# Tuning a helical minibinder against a bacterial cytochrome c

The target is a class I cytochrome c from Capnocytophaga canimorsus, or possibly one domain of it. The site consists mostly of loops, with a short stretch of helix, and a 65-residue minibinder meets it with its second and third helices.

Target sequence: MKTVILFVIGILLISGCKNTQKSSNLDNKGIGPIKEVIIAERIDKTLVKQGEAIFKSKCTTCHHTDKDFVGPKMAQITEKRSPEWIMNMILNPEEMLQKDAIAQELLRDYNGVTMSNQHLTQEEARAILEFLRTL

Starting binder: DLRILRQLLQEIRRAKRRGASRKEMQRLVNQFLREAQKVLEKNPELEEEIDELVEEALQELRSNQ

Backbone model:
């Protein structure tokens, strides 16, 4: 009887393996100029507006918010990737695609179409990140 | 402005008919996407039409090899 209960608890801890995989993805900060991003608890609405404008101008050719397109949808991306990874993917896409395991998996999953360097500043990338936090 | 995107899309289609490698098809689609972004930046009112052309280019790559 106790042995059966231990096996059931062990099965529930297999869901922890999914959590470990998700934690591994959130631990990946990528490769690039961004080492750490300080995230305030409250969303900065001014920064969101700036980020949304840049996203619409630079990103919507390949990304939709709610559906996959050329690249992955942006909804809940901040739950899947660290802030640093997201900013390094924006600021340093060539090296990320060459060396980062997550970026390489996405490249394979999305037809081998590369993400272009948009030549954004760190401030502009931070604005996009704030917009993505609202999705 | 959409003319350049349609020309590039025809180039992609011709390359596919010639049996171009997946690497060459990816290069052509990337070229198309860079131009599509430029057109969209200058002509935001054309977003729906550009999205349709982007989807057509992507389909040529998805159905290739």
């Amino acid at each position: 009887m106790k042995t059966v209960i231990l096996f059931v608890i062990g099965i529930l801890l297999i869901s922890g393996c999914k959590n470990t995989q998700k934690s591994s993805n959130l631990d990946n900060k990528g490769i690039g100029p961004i080492k750490e991003v300080i995230i305030a608890e409250r969303i900065d609405k001014t920064l969101v507006k700036q980020g949304e404008a840049i996203f619409k101008s630079k990103c919507t050719t390949c990304h939709h918010t709610d559906k996959d397109f050329v690249g992955p949808k942006m909804a809940q991306i901040t739950e899947k990737r660290s802030p640093e990874w997201i900013m390094n993917m924006i600021l340093n896409p060539e090296e990320m695609l060459q060396k980062d395991a997550i970026a390489q998996e996405l490249l394979r999953d999305y037809n081998g179409v590369t993400m272009s360097n948009q030549h954004l500043t760190q401030e502009e990338a931070r604005a996009i990140l704030e917009f993505l936090r609202t999705l | 402005d959409l003319r350049i995107l349609r020309q590039l899309l025809q180039e992609i289609r011709r390359a596919k008919r010639r049996g171009a490698s997946r690497k060459e098809m990816q290069r052509l689609v990337n070229q198309f996407l860079r131009e599509a972004q430029k057109v969209l930046e200058k002509n935001p009112e054309l977003e729906e039409e550009i999205d349709e052309l982007v989807e057509e280019a992507l389909q040529e790559l998805r159905s290739n090899q």

All structures and outcomes here come from computational prediction, and none is measured in an assay. Each variant is made by mutating the binder, starting from the best design so far.

## The middle of helix 2 and the neighbouring helix

Q: What does L33I do in helix 2?

A: It comes out behind in the prediction and is dropped. Binder L33 rests against target V70, whereas isoleucine only grazes target T61, C62, V70 and V113. The two side chains are the same size, but isoleucine branches closer to the backbone, which probably puts its bulk in a less useful place.

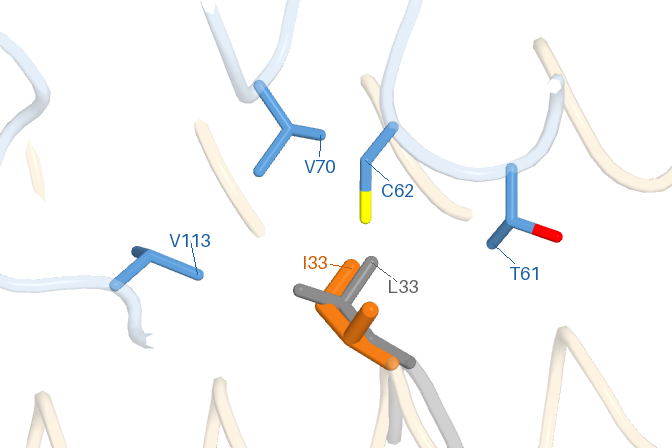
L33I beside target T61, C62, V70 and V113, with the old side chain gray, the new one orange and target residues blue. These views use one predicted model apiece and draw its polar contacts as dashes; some don't hold up in repeat predictions, and the text doesn't count them.

Q: How does Q37K, one turn along, fare?

A: Predicted binding is reduced, so glutamine stays. Binder Q37 lies against target T61 and hydrogen-bonds to target Q118. The lysine variant cannot be placed with confidence, so losing those contacts is only a possible explanation.

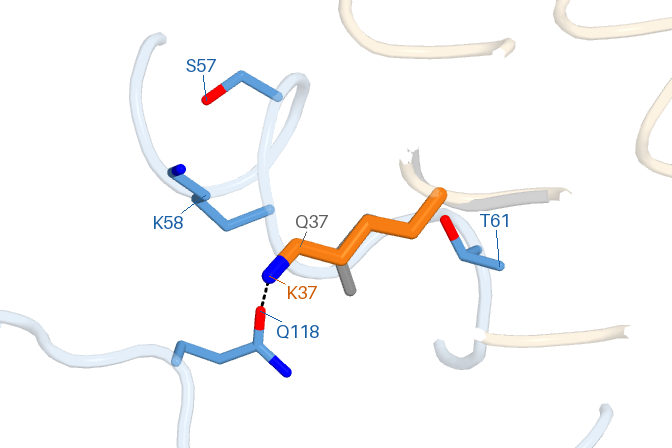
Q37K with target S57, K58, T61 and Q118.

Q: What about E55S in helix 3?

A: It is predicted to be neutral and is not kept. Glutamate and serine both just brush target F69, suggesting that there is little to lose. A hydrogen bond appears between binder D51 and target H64, with no net benefit.

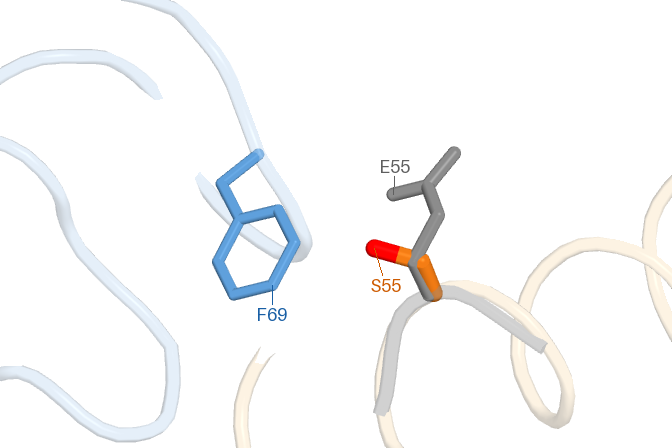
E55S near target F69.

Q: What happens with a smaller side chain, L33V?

A: The variant scores below the best design so far. Valine gives up the packing against target V70 and only skims target T61, C62 and V113, while binder Q26 loses its packing on target G112. Valine branches early, like isoleucine, and may also lack reach.

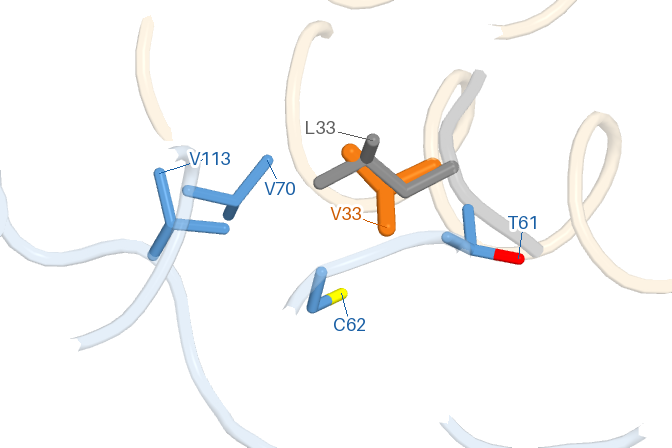
L33V with target T61, C62, V70 and V113.

Q: And with a larger one, L33F?

A: The predicted loss is large. No reliable bound arrangement emerges to compare with leucine's contact on target V70. A rigid aromatic ring may simply be too bulky for this space.

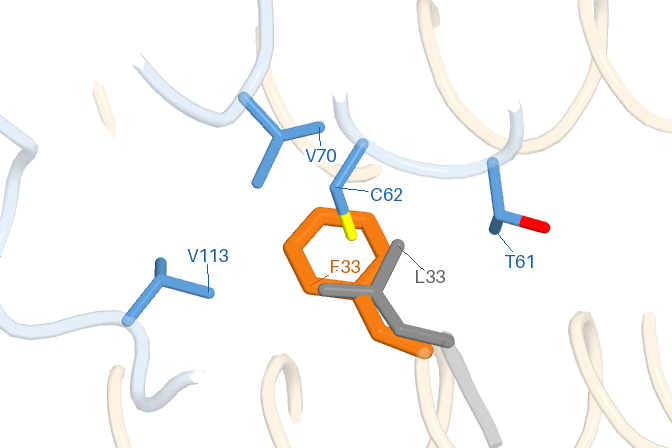
L33F with target T61, C62, V70 and V113.

## The rim of the interface

Q: What follows from L40N, late in helix 2?

A: It comes out ahead in the prediction and is carried forward. Leucine makes only glancing contact with target T60 and T61, and asparagine adds equally light contact with target K56 and S57. No firm interaction explains the gain at this stage, though an amide plausibly suits these polar neighbours better than a hydrocarbon does.

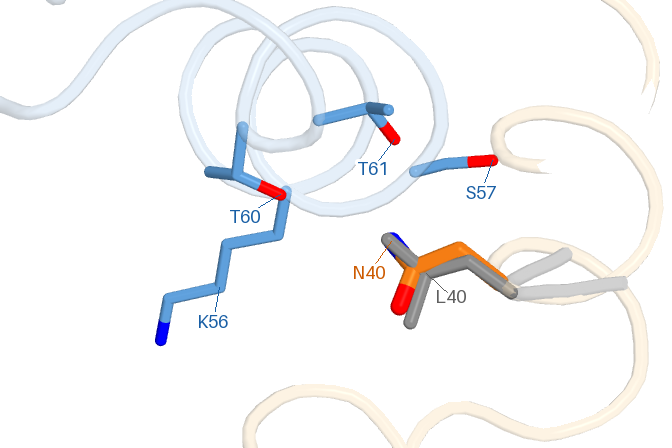
L40N with target K56, S57, T60 and T61.

Q: Does removing a charge with E49Q matter?

A: Predicted binding is unchanged, and E49 stays. Neither side chain at this helix 3 position keeps a lasting contact with the target, which fits the result.

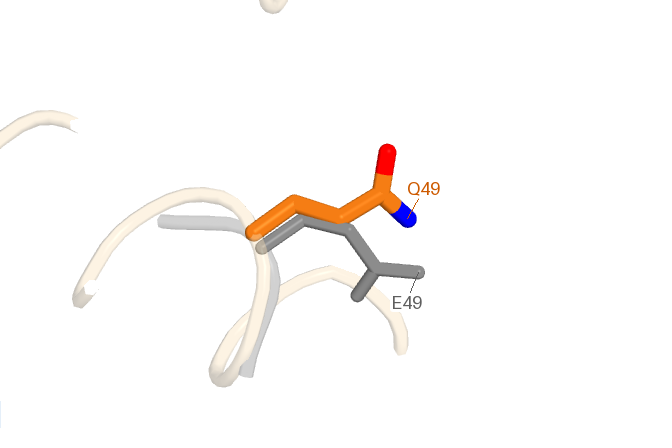
E49Q, with no target residue near enough to draw.

Q: What is the effect of Q26S, early in helix 2?

A: It is predicted to be strongly deleterious. Binder Q26 hydrogen-bonds to the backbone of target N111 and sits against target G112. Serine scarcely reaches either, so it is probably too short to hold this loop.

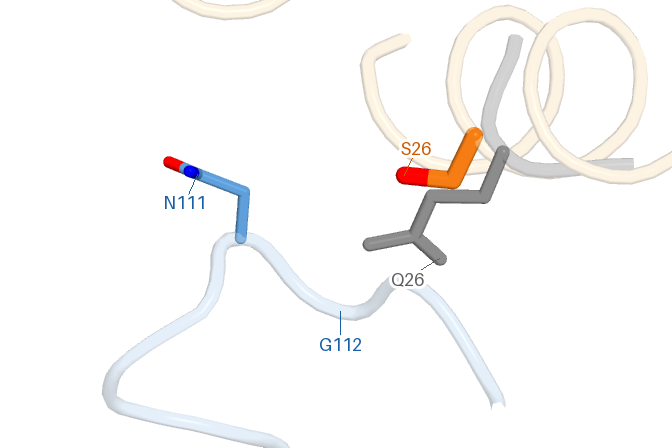
Q26S with target N111 and G112.

## The helix 3 face and the flank of helix 2

Q: What does one more carbon, V54I, do in helix 3?

A: The variant scores level with the best design so far and is set aside. Binder V54 packs against target F69. Isoleucine keeps that contact and adds target T61, which binder N40 now also leans on. Extra contacts do not necessarily improve a prediction.

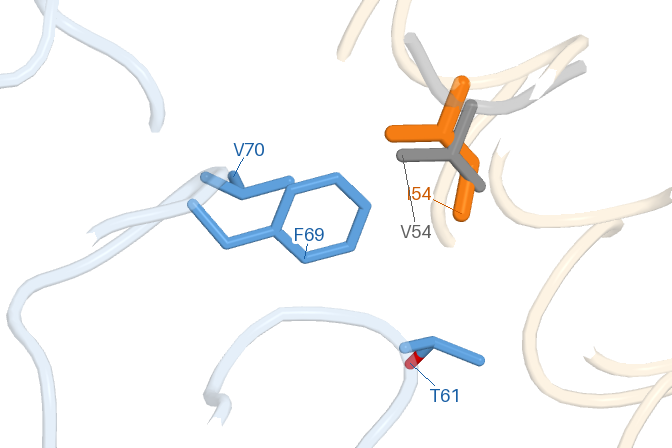
V54I with target T61, F69 and V70.

Q: How does its isomer compare, in V54L?

A: It falls far behind the best design so far in the prediction. Leucine meets target T61 and V70 as well as F69, and hydrogen bonds form from binder Q37 to target S116 and from binder N40 to target T61. These contacts do not explain the loss. Perhaps leucine's shape shifts how the binder sits, while the early-branching valine and isoleucine both fit.

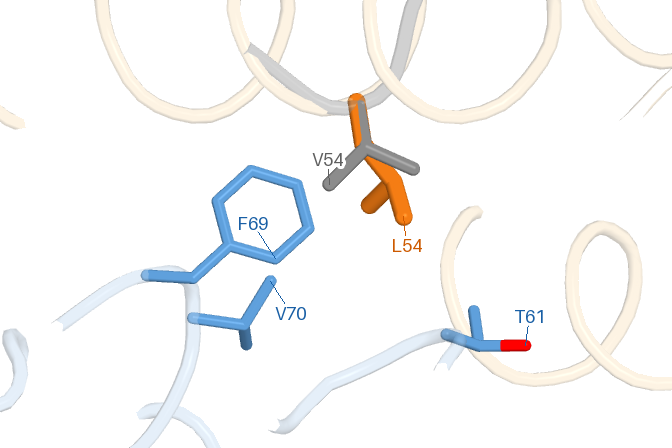
V54L with target T61, F69 and V70, the old binder laid onto the new pose.

Q: What happens when R34G removes a side chain from helix 2?

A: Predicted binding is improved, and G34 joins N40 in the best design so far. Arginine only brushes target S116, and glycine has no consistent target contact. Glycine usually destabilizes helices, and no new interaction accounts for the gain. Shedding a bulky, charged group may help its neighbours settle.

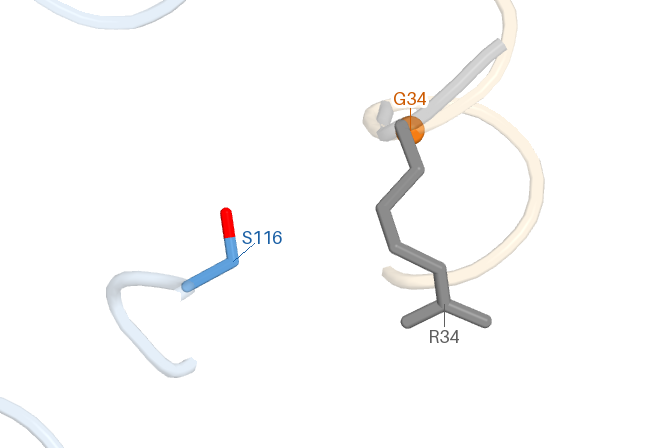
R34G near target S116.

Q: With G34 in place, how does V54I fare?

A: It is again predicted to be neutral, so valine remains. As before, isoleucine adds target T61 to the existing contact with target F69, to no evident advantage.

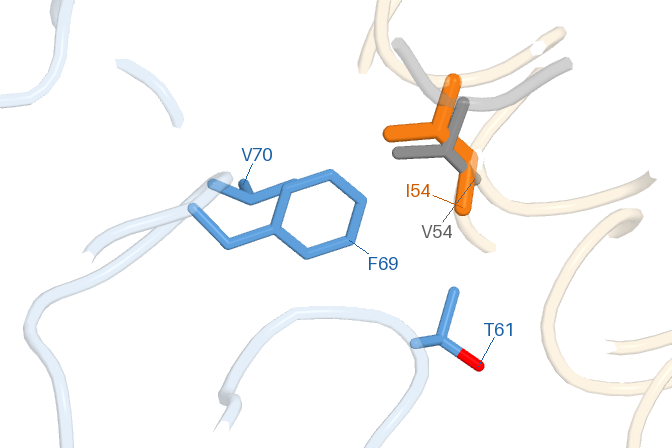
V54I in the G34 design, with target T61, F69 and V70.

Q: What about R62I, near the end of helix 3?

A: The prediction stays about the same, and the mutation is not adopted. Arginine grazes target F69 and N111, and isoleucine grazes only the latter. The position seems peripheral with either side chain.

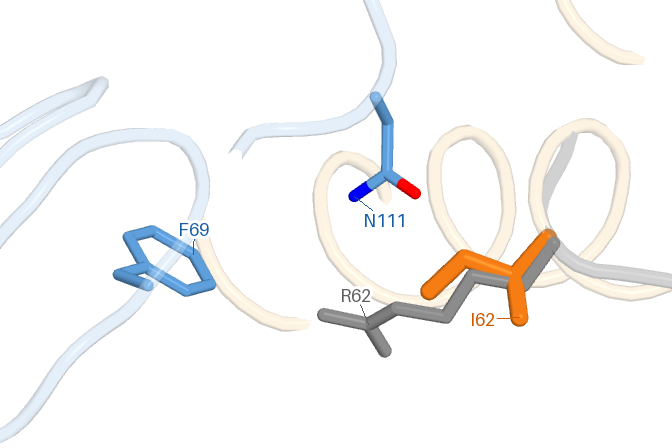
R62I with target F69 and N111.

## Helix 2 contacts and their helix 3 neighbours

Q: What do L33M and E41K do together?

A: They bring a large predicted loss. Binder L33 by now packs against both target C62 and V70, and methionine retains only V70. Binder E41 forms a salt bridge with target K58, whereas lysine puts two positive charges close together. Binder N30 also loses a hydrogen bond to target T114, although binder Q37 and N40 gain contacts. Charge repulsion is a likely contributor, but the two mutations' effects cannot be separated.

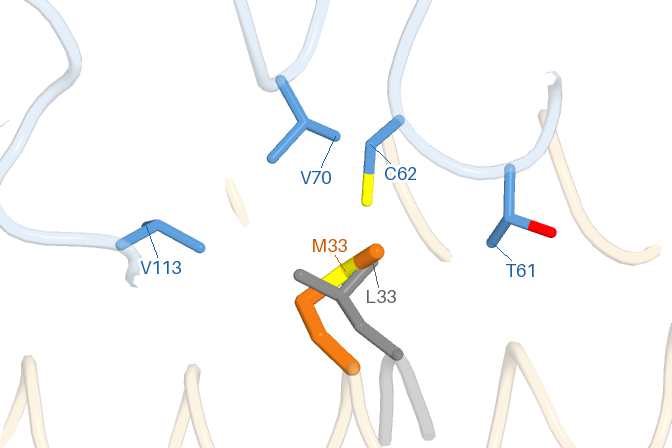
L33M with target T61, C62, V70 and V113.

Q: How does an aromatic replacement, Q26Y, turn out?

A: It scores far below the best design so far. Like glutamine, tyrosine bonds to the backbone of target N111 and lies against target G112. However, binder N30 loses its hydrogen bond to the backbone of target T114, and binder L61 no longer packs against target N111. The ring may preserve its own contacts at the cost of others.

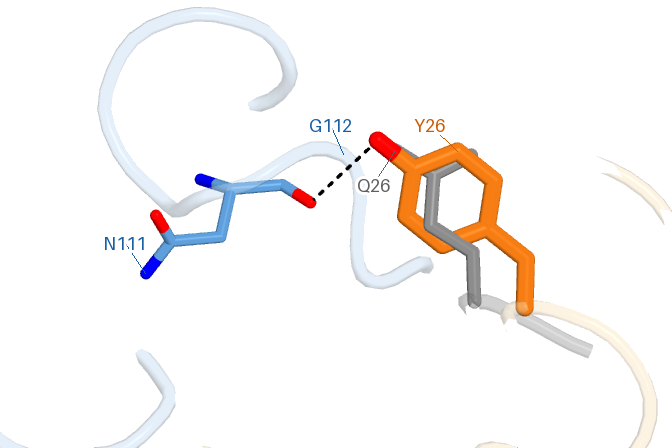
Q26Y with target N111 and G112.

Q: What comes of pairing N30Q with E47K?

A: The pair gives a predicted gain, and both are kept. Binder Q30 preserves asparagine's hydrogen bonds to the side chain and backbone of target T114 and, being one carbon longer, also packs against target V113 and T114. In helix 3, binder E47 hydrogen-bonds to target T60, while K47 bonds to that residue's backbone and rests against it. Added packing at either position could be responsible, since neither mutation is tested alone.

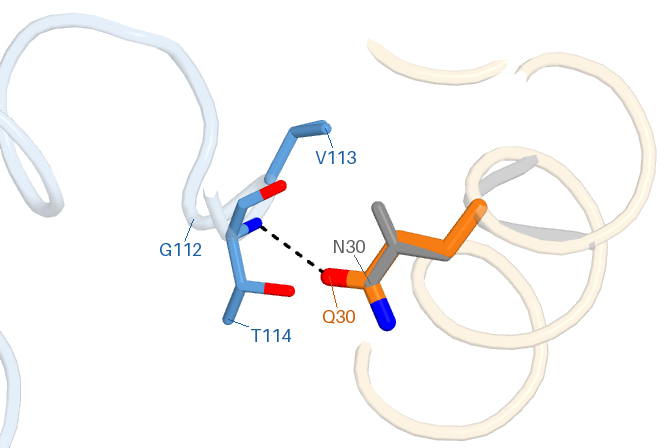
N30Q with target G112, V113 and T114.

Q: What is the result of L33I combined with E55M?

A: The combination is predicted to be deleterious and is discarded. Binder M55 packs against target F69, which glutamate only skims, but binder I33 holds just target V70 where leucine also holds C62. Binder Q37 moves its packing from target K58 to T61. The earlier loss with L33I alone makes it the likelier cause, and the effect of E55M itself is unknown.

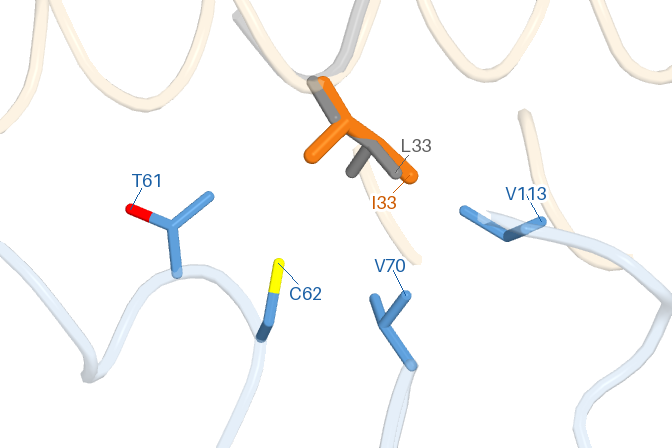
L33I in the double mutant, with target T61, C62, V70 and V113.

## The whole interface

The best design overall carries N30Q, R34G, L40N and E47K. It comes out far ahead of the start in the prediction, and its interface is modelled with confidence.

Final binder: DLRILRQLLQEIRRAKRRGASRKEMQRLVQQFLGEAQKVNEKNPELKEEIDELVEEALQELRSNQ

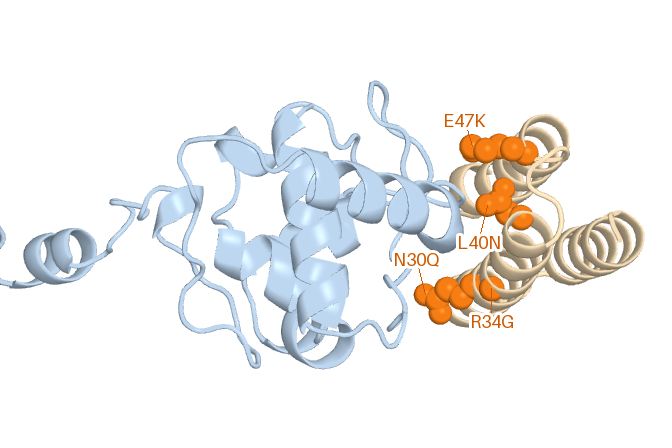
The final complex, with the target pale blue, the binder pale orange and side chains that differ from the start as orange spheres.

The predictions favor a closely fitted hydrophobic centre: binder L33 against target C62 and V70, with binder V54 and L58 against target F69. Leucine beats every replacement tried at 33, while position 54 accepts valine or isoleucine. Binder L58 also meets target V70, binder D51 meets target F69 and binder L61 meets target N111, though no variant tests these three.

Around that centre, the favored design uses polar side chains that reach the target's backbone. Binder Q26 bonds to target N111, Q30 to target T114 and K47 to target T60, the last two supported only as a pair. In the final model, binder N40 also bonds to the backbone of target K56. Binder Q37 supplies an amide for target Q118, binder E41 offers a negative charge to target K58, and glycine is preferred over arginine at 34.

The predictions argue against early-branching or aromatic residues at binder position 33, leucine at 54, serine or tyrosine at 26, lysine at 37 and, less certainly, a positive charge at 41. They are indifferent to the single mutations tried at 49, 55 and 62, where the binder has little contact with the target.